The target is a DNA-binding protein from Brevibacterium, possibly a single domain of it: MSYFDLRFQLKQAVNDSEAMRFGEQGFFFDSSDSVPYVTVDVSGDNAADQALYEAHRKLQADGLDVERAVPNLVTASSMANRFGVSRQAAQRWSKAESFPLPIITDGTTLWYWPDVRSWVQSERGKTTFDECQYPTLDDYTLFNAALLGAGASAA

The starting design is a 69-residue minibinder: MKEEKRAFYEKKKAEVEKLMDIVEEILLELEKSGSSEEGKELKKAFAHLYRRLERQKKTIEYLLKRLEK

Predicted starting complex, target first:
């Protein structure tokens, strides 16, 4: 049994009553800088890339239009929060020679969460309650390319 | 109506937070009780429940922020 916790950017926010109701179905809504997101809870024996397609099908069946799938990215602050440590401790981790390379370093530094989770567990012996499996970054690229192809043929 | 919605969301958030505390205590006890096959599956299930509760809390916080507008 594998658990997946997969995040998507929506084309538009849902109303408040639907946001609460969808939570019972494993759809969890939030926003960042006014951009609406949904996180879909998926479980089964699927590979992580197939879980992206399954989560998308579920969203579509409920009329939720997806802009793109979003990799699980962290800042120094958010990784510190996930591990229950100070921001300074997480920053010290990020300076270690073997620490994963960031995805983005322009203005804000962002790392891919599964890489960070794995490194901290192996190199510092700290864990979180996140035992989910995650797609690779390439899986996200392929999924989002497929999503654009479907949208273009519908135009 | 806005004040009633805020009170409702705050109450739901507090309930979720209480459940998260209970699940966390269970997870910590499962970590102590060893590595039986049953224990490993229980740990995965409660870890998943904890993640769902975290997501629910985040949704409620988002709804509270929308009410402030």

The site spans target strands (including Y3, D5, F28 to S31, T39 and D41), a helix (D16, A19, M20, G23) and loops (including F129 to C132). The binder meets it mainly through its second helix. All structures and outcomes here are computed predictions, not measurements. Mutated positions always belong to the binder.

## Candidate 1

The mutations are R to H at position 55 and K to E at 58, whose original residues form salt bridges with target D5 and D30, respectively. The variant is predicted to perform on par with the running best, so the starting design stays. H55 hydrogen-bonds to target D5, perhaps partly replacing the bridge, while E58 has no steady contact.

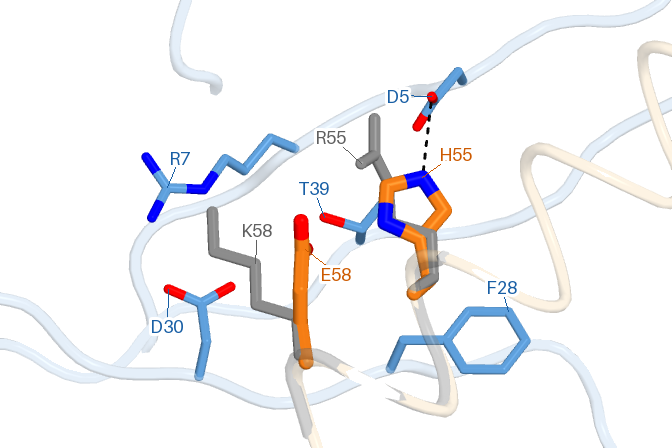
R55H and K58E near target D5, R7 and D30, with old side chains gray, new ones orange and target residues blue. Each close-up shows one of several predicted models, with close polar atoms joined by dashes; the discussion ignores those that don't recur across predictions.

## Candidate 2

Y to W at position 50 and L to R at 63 replace residues resting on target F129 and on target D16, A19 and M20, respectively. The binder is probably weaker than the running best and is dropped. No reliable pose emerges to separate the two effects.

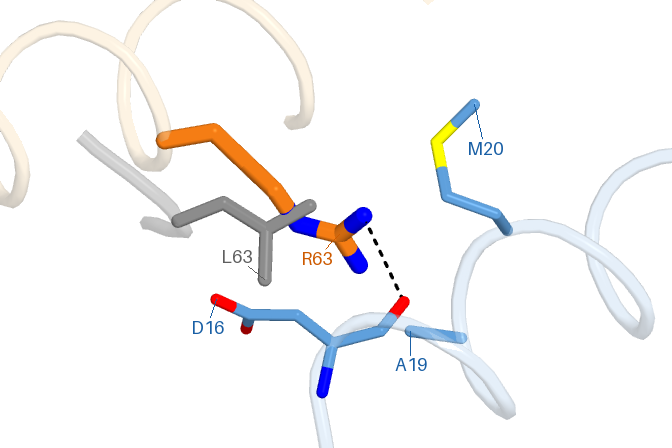
L63R beside target D16, A19 and M20.

## Candidate 3

L to Y at position 63 alone alters that same contact with the target helix. The predicted hold is looser, and the running best stays. The pose is again uncertain; tyrosine, like arginine, may be too large here.

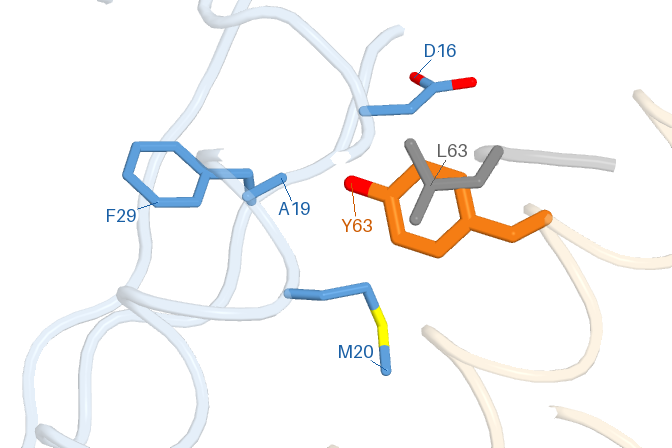
L63Y beside target D16, A19, M20 and F29.

## Candidate 4

K to Q at position 12 changes a first-helix residue with no steady target contact. The variant is predicted to perform better and becomes the running best. Q12 lies against target M20, whose nonpolar side chain may prefer an uncharged neighbor.

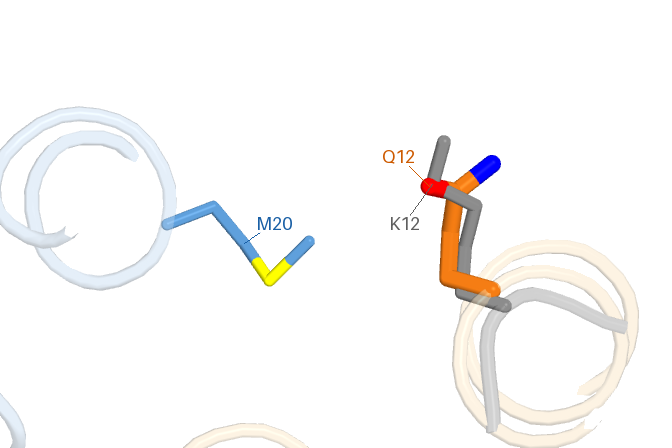
K12Q beside target M20.

## Candidate 5

Q to F at position 56 replaces a residue touching target F28. The binder is probably weaker and is set aside. F56 adds contacts with target M20 and G23, but binder T59 loses packing and binder R66 loses its hydrogen bond to the target V14 backbone, which may offset the gain.

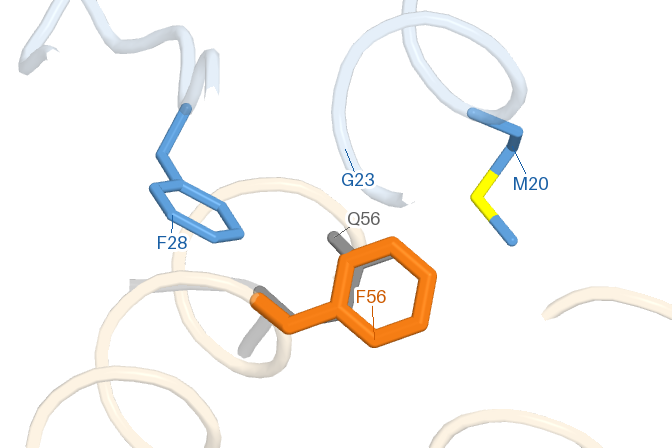
Q56F beside target M20, G23 and F28.

## Candidate 6

This candidate combines R to I at position 51, Q to F at 56 and K to Q at 58. R51 forms a salt bridge with target D130, while Q56 touches target F28 and K58 target D30. The modelled hold is firmer, and all three carry forward. I51 packs against target D130, F56 covers target G23 and F28, and Q58 hydrogen-bonds to target D30. Since F56 alone fares worse, the gain presumably depends on one or both companions.

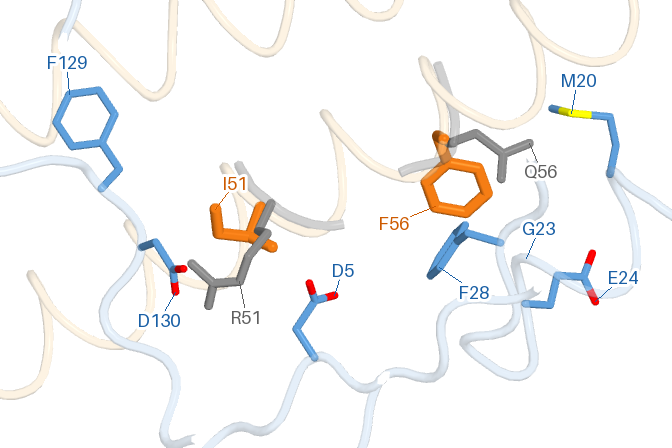
R51I and Q56F among target D5, G23, F28 and D130.

## Candidate 7

M to S at position 1 and K to Y at 43 change a residue without steady contact and one grazing target E131. The variant is predicted to perform better and becomes the running best. S1 stays free, Y43 rests on target E131, and binder F8, Y9 and Q12 gain contact with target M20. The added packing may explain the gain, though neither mutation is isolated.

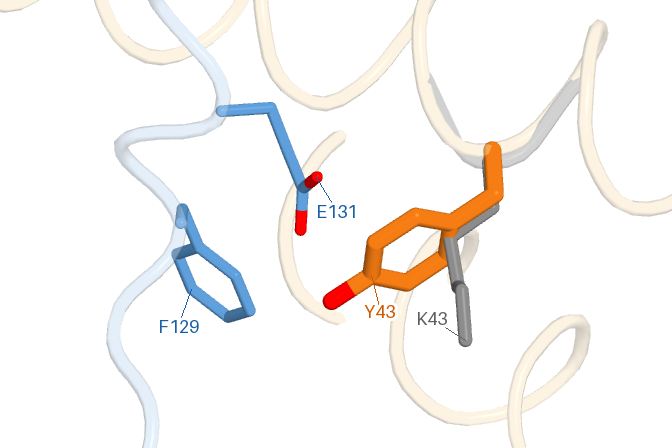
K43Y beside target F129 and E131.

## Candidate 8

The mutations are A to G at position 47, R to E at 55, Q to M at 58 and L to M at 63. The original residues meet target F129 and E131, D5, D30, and the target helix, respectively. The binder is probably far weaker and is dropped. E55 puts a negative charge beside target D5, a plausible source of repulsion. G47 loses packing and M58 the hydrogen bond, while M63 keeps its contacts.

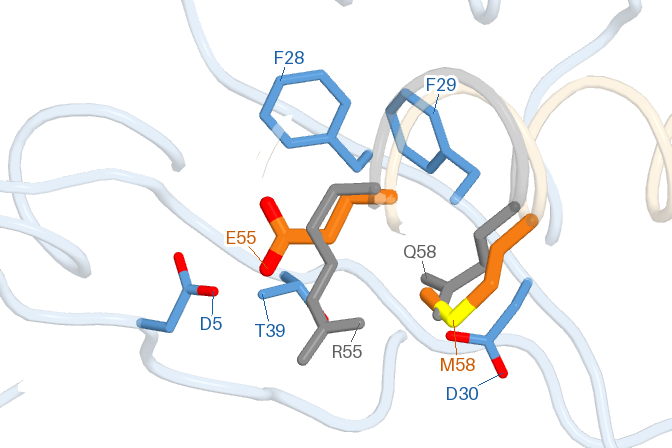
R55E and Q58M near target D5, F28 and D30.

## Candidate 9

H to A at position 48 and R to T at 55 replace a hydrogen-bond partner of target D41 and the salt-bridge partner of target D5. The predicted hold is much looser, and the running best stays. The shorter side chains retain some packing but lose both polar links, a likely cause.

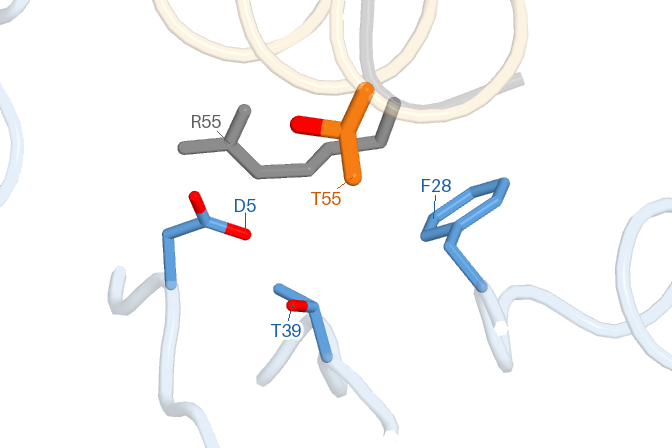
R55T beside target D5, F28 and T39.

## Candidate 10

H to F at position 48 changes the residue that touches target Y3 and hydrogen-bonds to target D41. The variant is predicted to perform worse and is not kept. F48 also reaches target C132, which apparently does not repay the lost hydrogen bond in this setting.

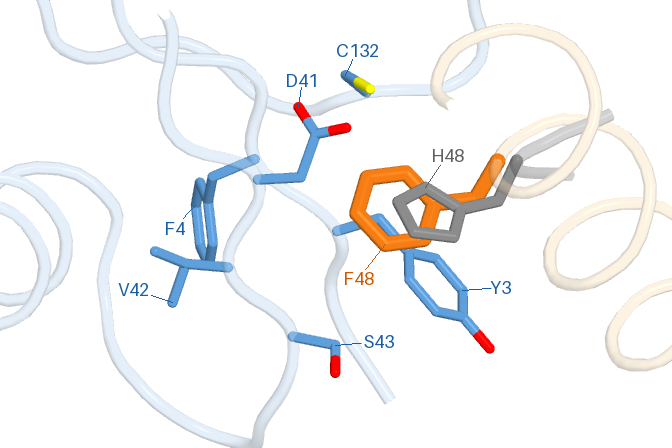
H48F beside target Y3, D41 and C132.

## Candidate 11

The mutations are I to K at position 51, R to M at 52 and T to F at 59. I51 touches target F129 and D130, R52 bridges to target D41, and T59 hydrogen-bonds to the target F29 backbone. The binder is probably much weaker and is dropped. K51 gains salt bridges with target D5 and D130, and F59 packs broadly. The lost polar bonds at 52 and 59 may outweigh these gains.

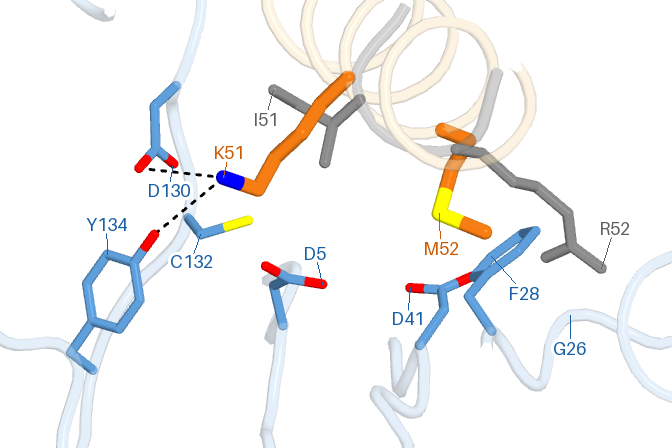
I51K and R52M near target D5, F28, D41 and D130.

## Candidate 12

This candidate combines A to K at position 45, H to F at 48, R to K at 52 and K to Q at 69. A45 grazes target Y3, H48 and R52 bond to target D41, and K69 has no steady contact. The computed hold is firmer, and all four carry forward. F48 now spans target Y3, D41, V42 and C132, and K52 touches target D41 without a salt bridge. K45 and Q69 add no contacts. F48 evidently depends on its context, but the contacts do not clearly explain the gain.

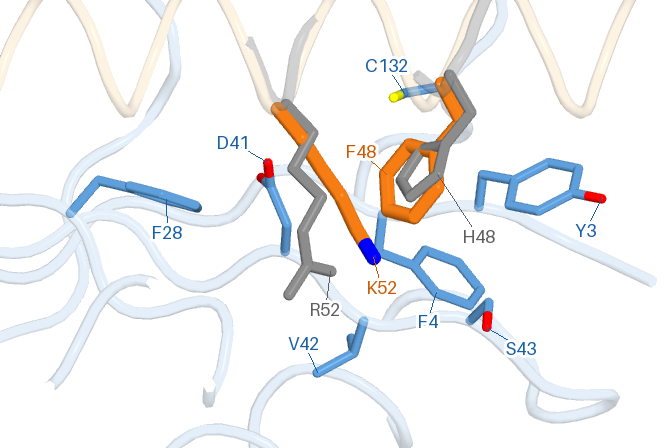
H48F and R52K near target Y3, D41, V42 and C132.

## Candidate 13

F to T at position 8 replaces a ring lying on target M20. The variant is predicted to perform about as well as the running best, which stays. Binder positions 8, 9 and 12 all lose contact with target M20, suggesting that this first-helix packing is dispensable here.

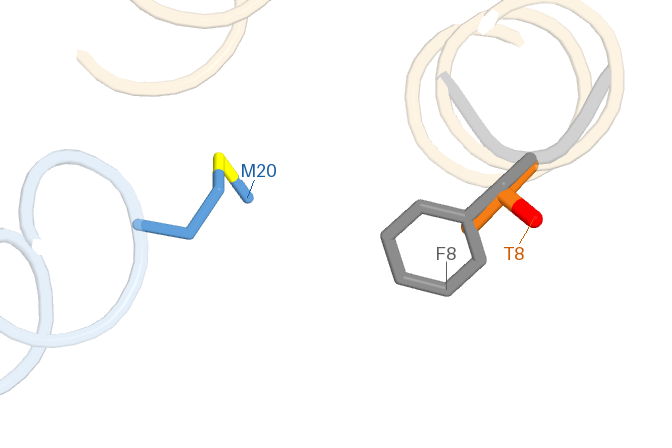
F8T near target M20.

## Candidate 14

E to Y at position 24 and Q to Y at 58 change residues touching target F129 and hydrogen-bonding to target D30, respectively. The binder is probably far weaker and is dropped. Y24 keeps its contact, whereas Y58 has no steady partner. That loss may contribute, but E58 also lacks contact in candidate 1 without an overall penalty.

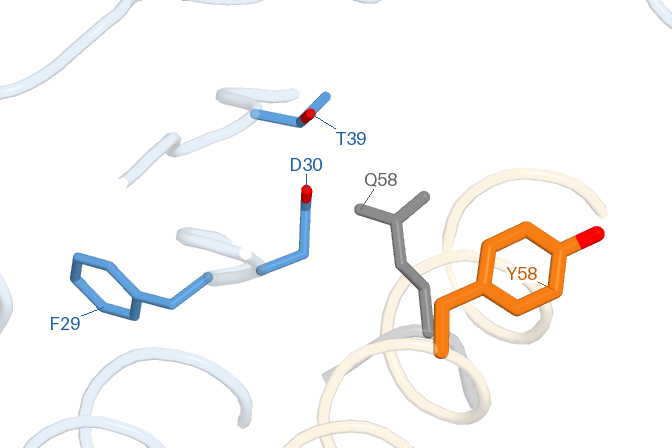
Q58Y near target F29, D30 and T39.

## Candidate 15

The mutations are L to Y at position 27, F to I at 48, R to Y at 55 and Y to L at 62. The original residues meet target F129, the Y3 and D41 patch, D5, and F29 to S31, respectively. The predicted hold is far looser, and the running best stays. Without a dependable pose, the cause is unresolved.

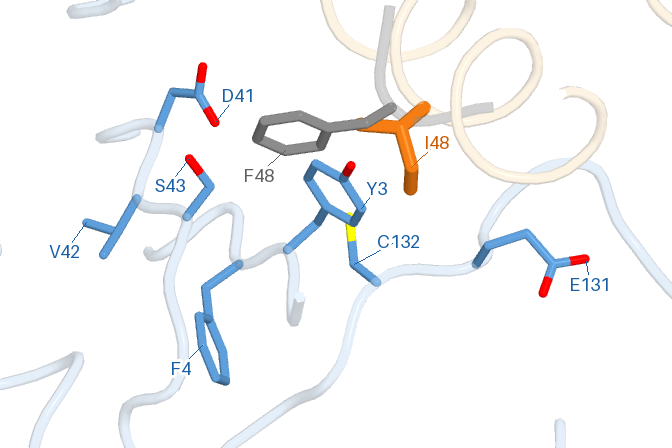
F48I beside target Y3, D41, V42 and C132.

## Candidate 16

This candidate combines L to I at position 27, K to M at 45, I to N at 51 and R to Y at 66. L27 touches target F129, K45 grazes target Y3, I51 packs against target D5 and D130, and R66 bridges to target D16. The variant is predicted to perform far worse and is not kept. I27 and M45 keep similar contacts, and N51 hydrogen-bonds to target D5 and D41. Y66 disengages, so the lost salt bridge and the lost packing at 51 are plausible costs.

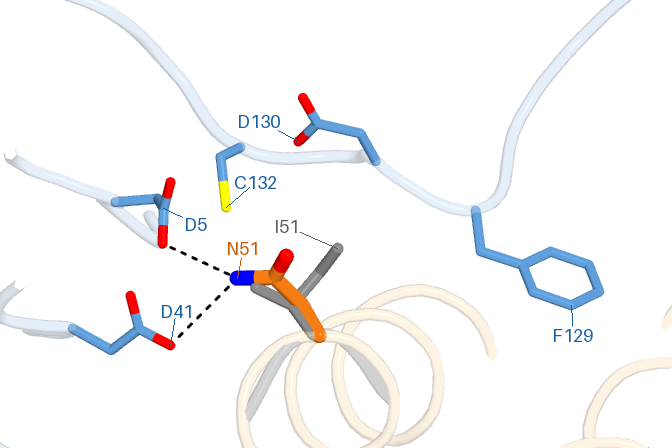
I51N among target D5, D41 and D130.

## Candidate 17

The mutations are K to L at position 44, F to L at 56, Q to K at 58 and R to Y at 66. The original residues meet target Y3, the M20 and F28 patch, D30, and D16, respectively. The binder is probably much weaker and is dropped. L44 shifts to target E131, L56 and K58 only graze the target, and Y66 touches target N15 and D16 without a salt bridge. These losses probably add up.

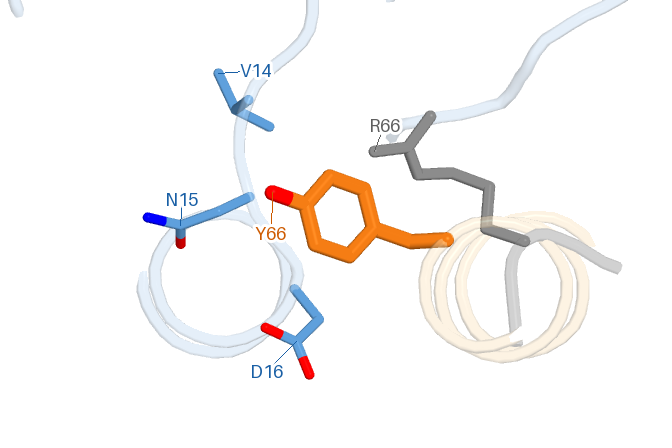
R66Y beside target V14, N15 and D16.

## Final design

Candidate 12 is the overall best, predicted to bind far better than the start through a confidently modelled interface: SKEEKRAFYEKQKAEVEKLMDIVEEILLELEKSGSSEEGKELYKKFAFLYIKLERFKQTIEYLLKRLEQ

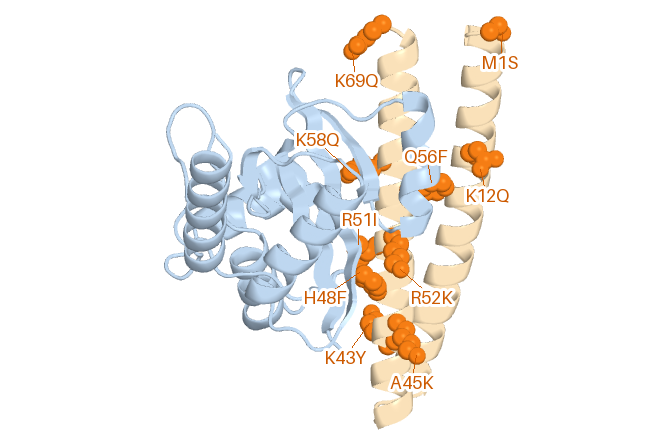
The final complex, with the target pale blue, the binder pale orange and side chains that differ from the start as orange spheres.

The predictions favor a second helix that combines nonpolar packing with a few polar links to the target's acidic residues. These links include binder R55 to target D5, R66 to target D16 and Q58 to target D30, alongside T59 to the target F29 backbone. Packing comes from binder L63 on the target helix, Y62 on target F29 to S31, and Y43 and I51 on the target loop around D130. Aromatic residues at binder positions 48 and 56 are favored only with accompanying mutations. On the first helix, glutamine is preferred to lysine at 12, while the ring at 8 appears optional.

The predictions disfavor larger side chains at binder position 63 and, less certainly because the mutations come in groups, an acidic or short residue at 55, tyrosine at 66, and removing the polar groups at 52 and 59. New contacts alone do not ensure a predicted gain, particularly when existing polar links are lost.